The target was a ferrous iron transporter FeoA-like domain-containing protein from Candidatus Melainabacteria, possibly a single domain of it. The binder was a nanobody, numbered here sequentially along its chain.

Target sequence: MNTTLNELKKGQSAKIIEFKNPETRLQSARFGIEVGQVIKCIAKLGTVVIQKNQQQIAIGKGLSKEILVKEV

Starting nanobody: EVQLVESGGGLVQPGGSLRLSCAASGRTDSLAGMGWYRQAPGKGRELVAGIIIVFGTTGYADSVKGRFTISRDNAKNTLYLQMNSLRPEDTAVYYCAFSEIAAISGPEFTFDYWGQGTLVTVSS

Computed backbone of the complex, before any changes:
Amino acid sequence: MNTTLNELKKGQSAKIIEFKNPETRLQSARFGIEVGQVIKCIAKLGTVVIQKNQQQIAIGKGLSKEILVKEV
Amino acid sequence: EVQLVESGGGLVQPGGSLRLSCAASGRTDSLAGMGWYRQAPGKGRELVAGIIIVFGTTGYADSVKGRFTISRDNAKNTLYLQMNSLRPEDTAVYYCAFSEIAAISGPEFTFDYWGQGTLVTVSS
């Protein structure tokens, strides 16, 4: 079942499946957020805060709706 | 979308101060980082300062540390740059900028969108 990154709840992990547009992919790639990566939602504070390895990344609500994920 | 409007630029003598403002409007819940770039005549754009919206973490270019302070008024969605001890080399167009994604640890600021800019001229 695929959802958007914005729909993850605190504590959920998911795999990145797809980006809805190329600009979203480019913005995300600078932080190592790419298709096939597994990330964990660690906070929702208006933005989505994810953990990727040792890095914590804040993602704005608009961008988080453009990233398709699958819960793991 | 998010719109950025800069203000506060002008002519100032060396050693002087200015405060730049940037009003953000529209879908401001899309903001993850904000900051300032500057571009001097004939030079490339350079990072001046940045702030992570959710945690308030700031970072500064070495050339402005101790002289410039970035801050944000959350209630008004307004970003500020207090510039003190200005030097002629600070002369540039200053752009308010934002990103929809930002690293929280090890703040390397990269912004994807910026406003029209406000000119700061520092000369004797």

The site comprised helical residues Q27, S28, R30, F31 and K61 to L63, strand residues V49 and Q55 to I59, and adjoining loops, including L45 to T47 and G60. All structures and outcomes came from computation, with nothing measured experimentally. Each variant was built on, and compared with, the best design so far, called the reference.

## Variant 1: F55 and T110

F55→I with T110→Q was predicted to be harmless, scoring level with the starting design. In CDR2, isoleucine lost the aromatic ring's packing against target L45; in CDR3, glutamine only grazed target R30, where threonine had packed. These contacts seemed dispensable, and the reference stood.

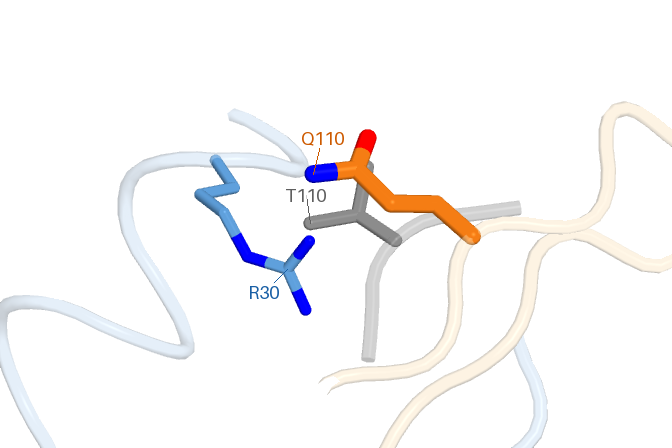
T110→Q beside target R30, with the old side chain gray, the new one orange and target residues blue. Here and below, any dashes link polar atoms that lie close in one sampled model; the description keeps to bonds found in a majority of the models.

## Variant 2: A103, S105 and F111

The CDR3 mutations A103→P, S105→G and F111→M were predicted to be very harmful, leaving no reliable model of the complex. A103 had rested against target F31, while the other positions made little or no contact. Proline restricts a backbone and glycine loosens it, so either may have disturbed the loop.

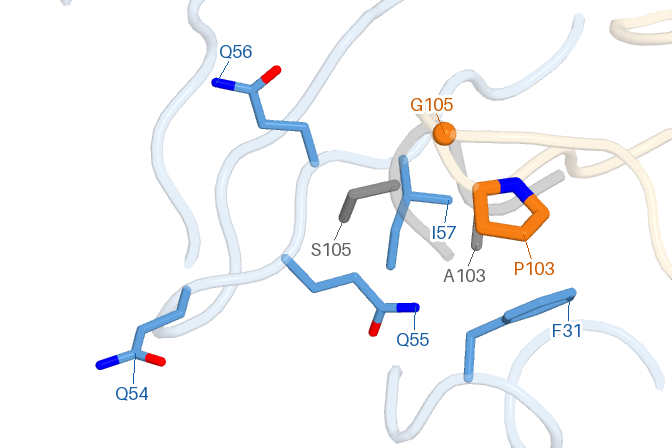
A103→P and S105→G with target F31 and Q54 to I57.

## Variant 3: S30 and T110

S30→P with T110→S scored below the reference. The CDR1 proline packed against target G46, and the serine hydrogen-bonded to target R30. Other hydrogen bonds formed too, but binder D29 lost its backbone bond to target K61, suggesting a costly shift of CDR1.

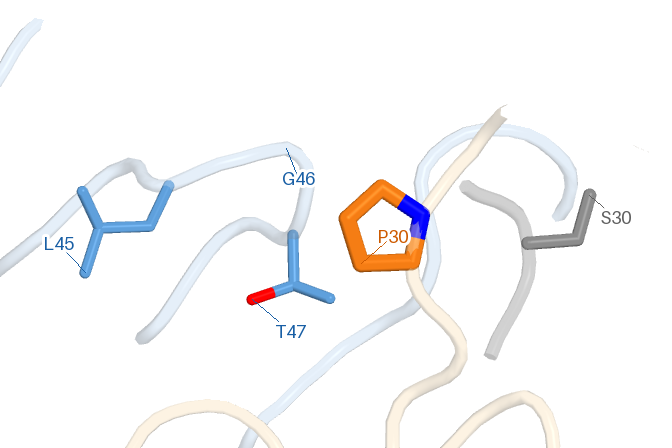
S30→P near target L45, G46 and T47, with the old binder superimposed on the new pose.

## Variant 4: D29, M34 and T110

Together, D29→S, M34→P and T110→E were predicted to diminish binding sharply, and no dependable pose emerged. Serine could not keep D29's salt bridge to target K61. M34 had no lasting target contact, but proline there may have disrupted the nanobody's own fold.

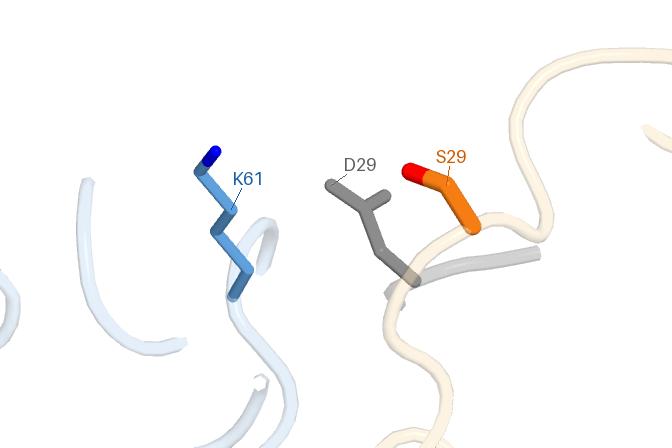
D29→S beside target K61.

## Variant 5: I101, A102 and I104

I101→F, A102→Y and I104→N scored far below the reference, with the binder's placement uncertain. I101 had nestled among target Q27, F31, I57, I59 and L63, while A102 and I104 had paired through their backbones with target A58 and Q56. Aromatic rings may have crowded this strand pairing, and asparagine was a poor match for I104's largely nonpolar surroundings.

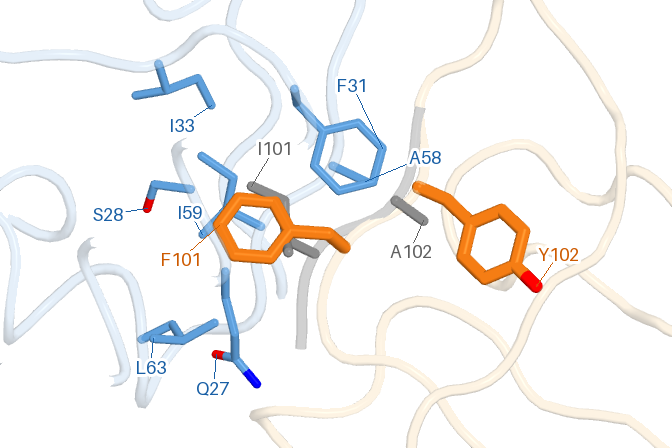
I101→F and A102→Y with target F31, A58, I59 and L63.

## Variant 6: R27 and D29

In CDR1, R27→L with D29→K was predicted to be harmful. Leucine removed a positive charge near target K65, but lysine gave up D29's salt bridge and backbone bond to target K61, packing against target G62 instead. Those losses probably outweighed any relief from repulsion.

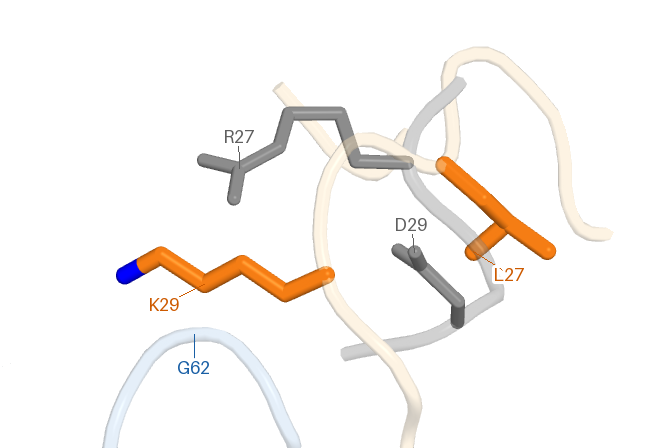
D29→K and R27→L with target G62, the old binder overlaid on the new pose.

## Variant 7: R27, L31 and I101

R27→W, L31→R and I101→V scored below the reference and yielded no trustworthy pose. Valine, a carbon shorter than isoleucine, may have underfilled the target's hydrophobic patch. The bulky CDR1 replacements could also have contributed, although L31 had only brushed target T47.

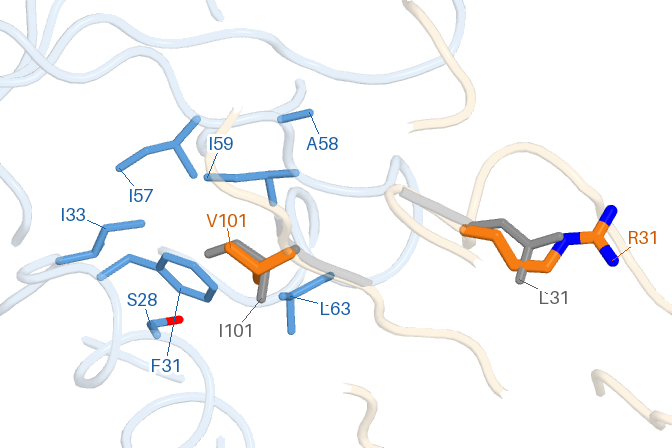
I101→V and L31→R with target F31, I57, I59 and L63.

## Variant 8: D29 and A102

Combining D29→W with A102→S was predicted to diminish binding. Serine preserved the backbone bond to target A58. Tryptophan still lay against target K61 but made neither the salt bridge nor the backbone bond, and a new hydrogen bond from binder Y113 to target Q27 apparently failed to compensate.

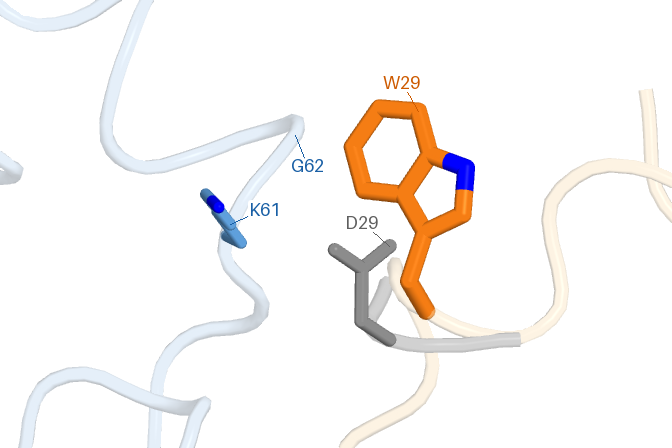
D29→W beside target K61 and G62.

## Variant 9: L31, F55 and I104

The variant carrying L31→S, F55→M and I104→F scored below the reference. Serine, like leucine, only skimmed target T47, and methionine loosened the contact with target L45. Phenylalanine kept its hold on target Q56 but lost I104's packing against target V49, I57 and A58, suggesting that branched isoleucine fitted the strand better.

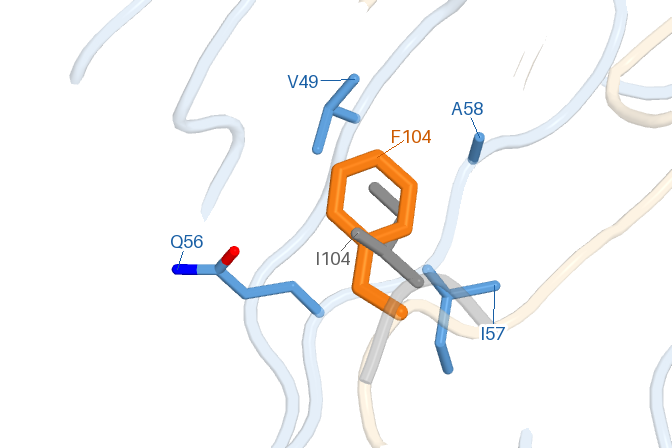
I104→F with target V49, Q56, I57 and A58.

## Variant 10: I101 and Y113

I101→T with Y113→R was predicted to be severely harmful, and the complex could not be modelled with confidence. Threonine brought a hydroxyl to the target's hydrophobic patch, where burying it would be costly. That seemed the likelier cause, since Y113 had scarcely reached target E23 and Q27.

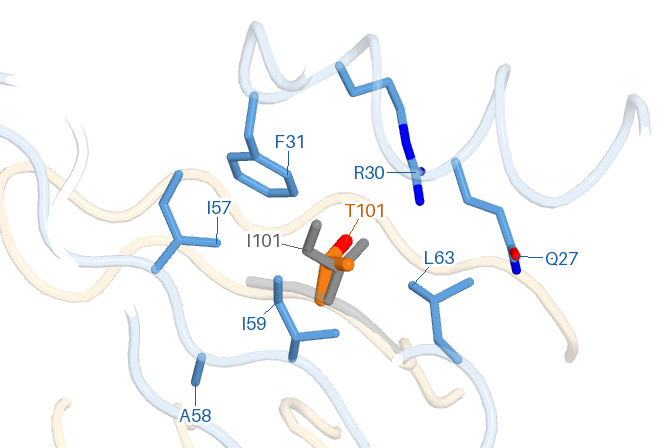
I101→T among target Q27, F31, I57, I59 and L63.

## Variant 11: I53, A103 and T110

I53→V, A103→E and T110→Q were predicted to boost binding. Glutamate retained alanine's contact with target F31 and extended to target Q55, packing against it and forming a hydrogen bond. V53 in CDR2 made no persistent contact and Q110 only grazed target R30, so glutamate was the most plausible contributor, though it was not tested alone. All three mutations entered the new reference.

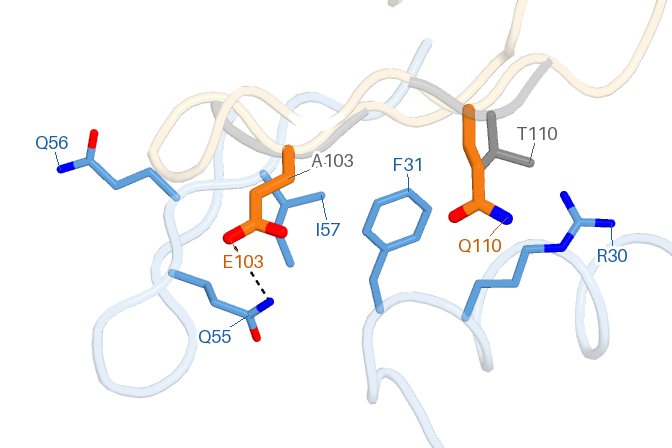
A103→E and T110→Q with target R30, F31 and Q55.

## Variant 12: A102 and D112

A102→T with D112→N scored far below the new reference. Threonine kept the backbone bond to target A58, but neutral asparagine lost D112's salt bridge to target R30. Fresh contacts elsewhere, including a salt bridge from binder R27 to target E66, did not rescue it. The missing charge probably mattered, although threonine's branching may also have strained the fit.

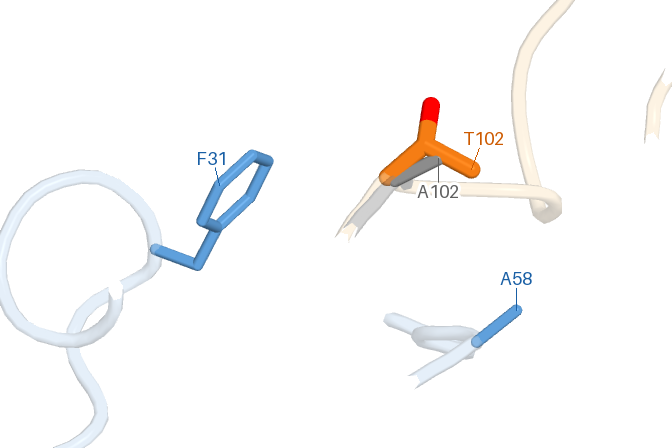
A102→T beside target F31 and A58.

## Variant 13: A32, E100 and Y113

A32→V, E100→M and Y113→W were predicted to be harmful. In CDR1, valine extended alanine's packing from target A58 to I59, while binder I104 lost touch with A58. Methionine kept the backbone bond to target G60 and the packing on L63. Tryptophan packed against target E23 and Q27, to which Y113 had hydrogen-bonded in this reference. These modest changes did not identify a cause.

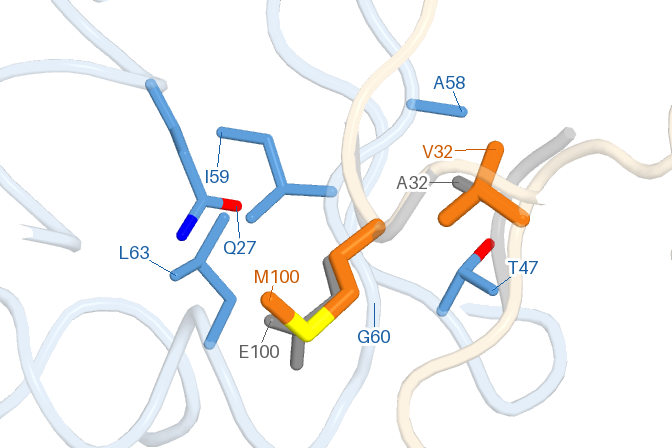
E100→M and A32→V with target A58, I59, G60 and L63.

## Variant 14: F55, I101 and A102

With F55→Y, I101→L and A102→W, predicted binding diminished greatly and no credible pose remained. Tyrosine added a hydroxyl to the ring that had rested on target L45 and V49. Leucine altered the shape presented to the hydrophobic patch, and tryptophan may have been too large beside target A58.

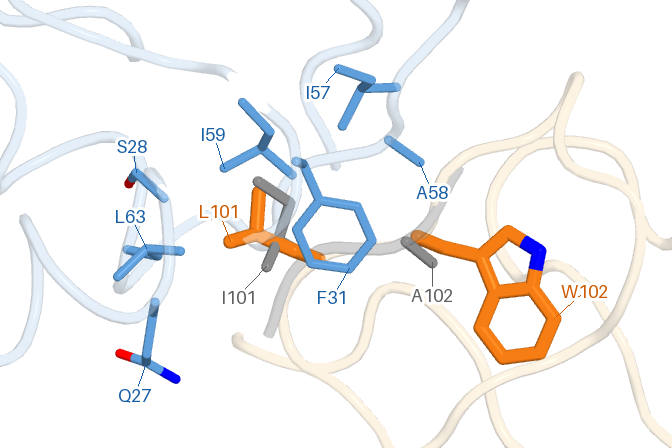
I101→L and A102→W with target F31, I57, A58 and I59.

## Variant 15: P107 and Y113

The CDR3 pair P107→K and Y113→F was predicted to be helpful, and both joined the reference. Neither residue at 107 held a target contact. Phenylalanine traded tyrosine's hydrogen bonds for packing against target Q27, which now hydrogen-bonded to binder E100. Binder V54 reached target T47, but hydrogen bonds to target Q55 and Q56 from binder E103 and S105 vanished, as did I104's packing on target V49. This mixed exchange did not clearly explain the gain.

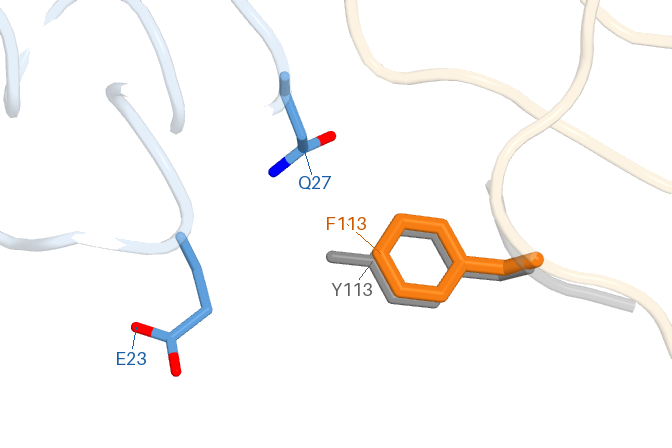
Y113→F beside target E23 and Q27.

## Variant 16: D29, M34 and E103

D29→S, M34→P and E103→A scored far below the reference, without a reliable pose. Alanine removed the side chain that had reached target Q55, but the starting design had tolerated it. Suspicion therefore fell on serine beside target K61 and proline at 34, the pair shared with variant 4.

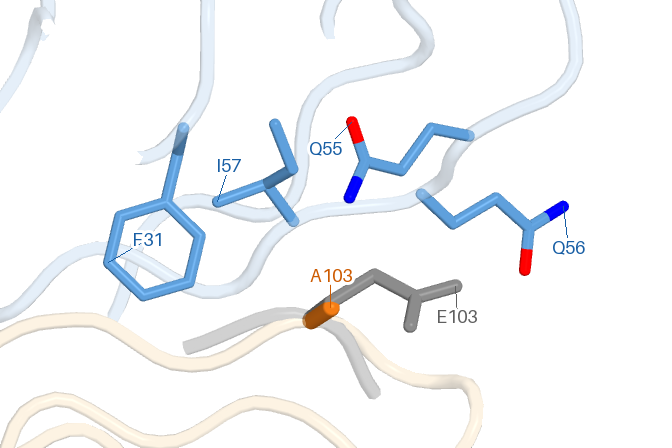
E103→A with target F31 and Q55 to I57.

## The resulting design

Variant 15 was the best overall, carrying I53→V, A103→E, P107→K, T110→Q and Y113→F. It scored far above the start, with a moderately confident predicted interface.

Final nanobody: EVQLVESGGGLVQPGGSLRLSCAASGRTDSLAGMGWYRQAPGKGRELVAGIIVVFGTTGYADSVKGRFTISRDNAKNTLYLQMNSLRPEDTAVYYCAFSEIAEISGKEFQFDFWGQGTLVTVSS

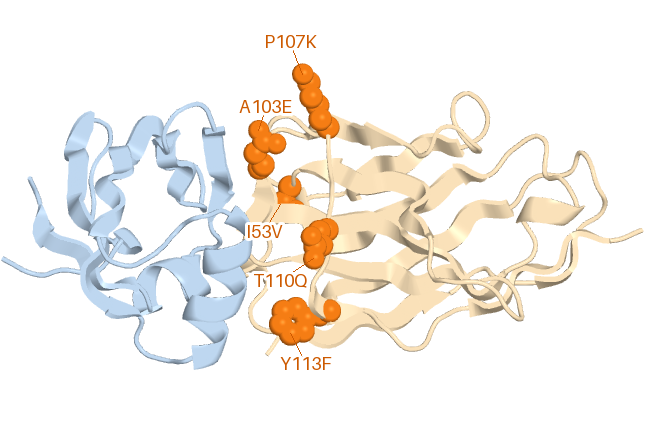
The final complex, with the target pale blue, the binder pale orange and side chains differing from the start as orange spheres.

## What the target favored

The predictions favored a CDR3 whose backbone at 100, 102 and 104 paired with target G60, A58 and Q56. They favored isoleucine at 101 for the hydrophobic patch around target F31, alanine at 102, and isoleucine at 104 along the strand. Glutamate at 103 reached target F31 and Q55, and phenylalanine at 113 covered target Q27.

Aspartates were preferred at binder 112, opposite target R30, and at 29, against target K61, although the latter salt bridge was absent from the final model. Binder 55 and 110 appeared more tolerant.

Because mutations always came in groups, the cautions remained inferences: avoid replacing I101, enlarging A102, removing either aspartate, or placing proline at binder 30, 34 or 103.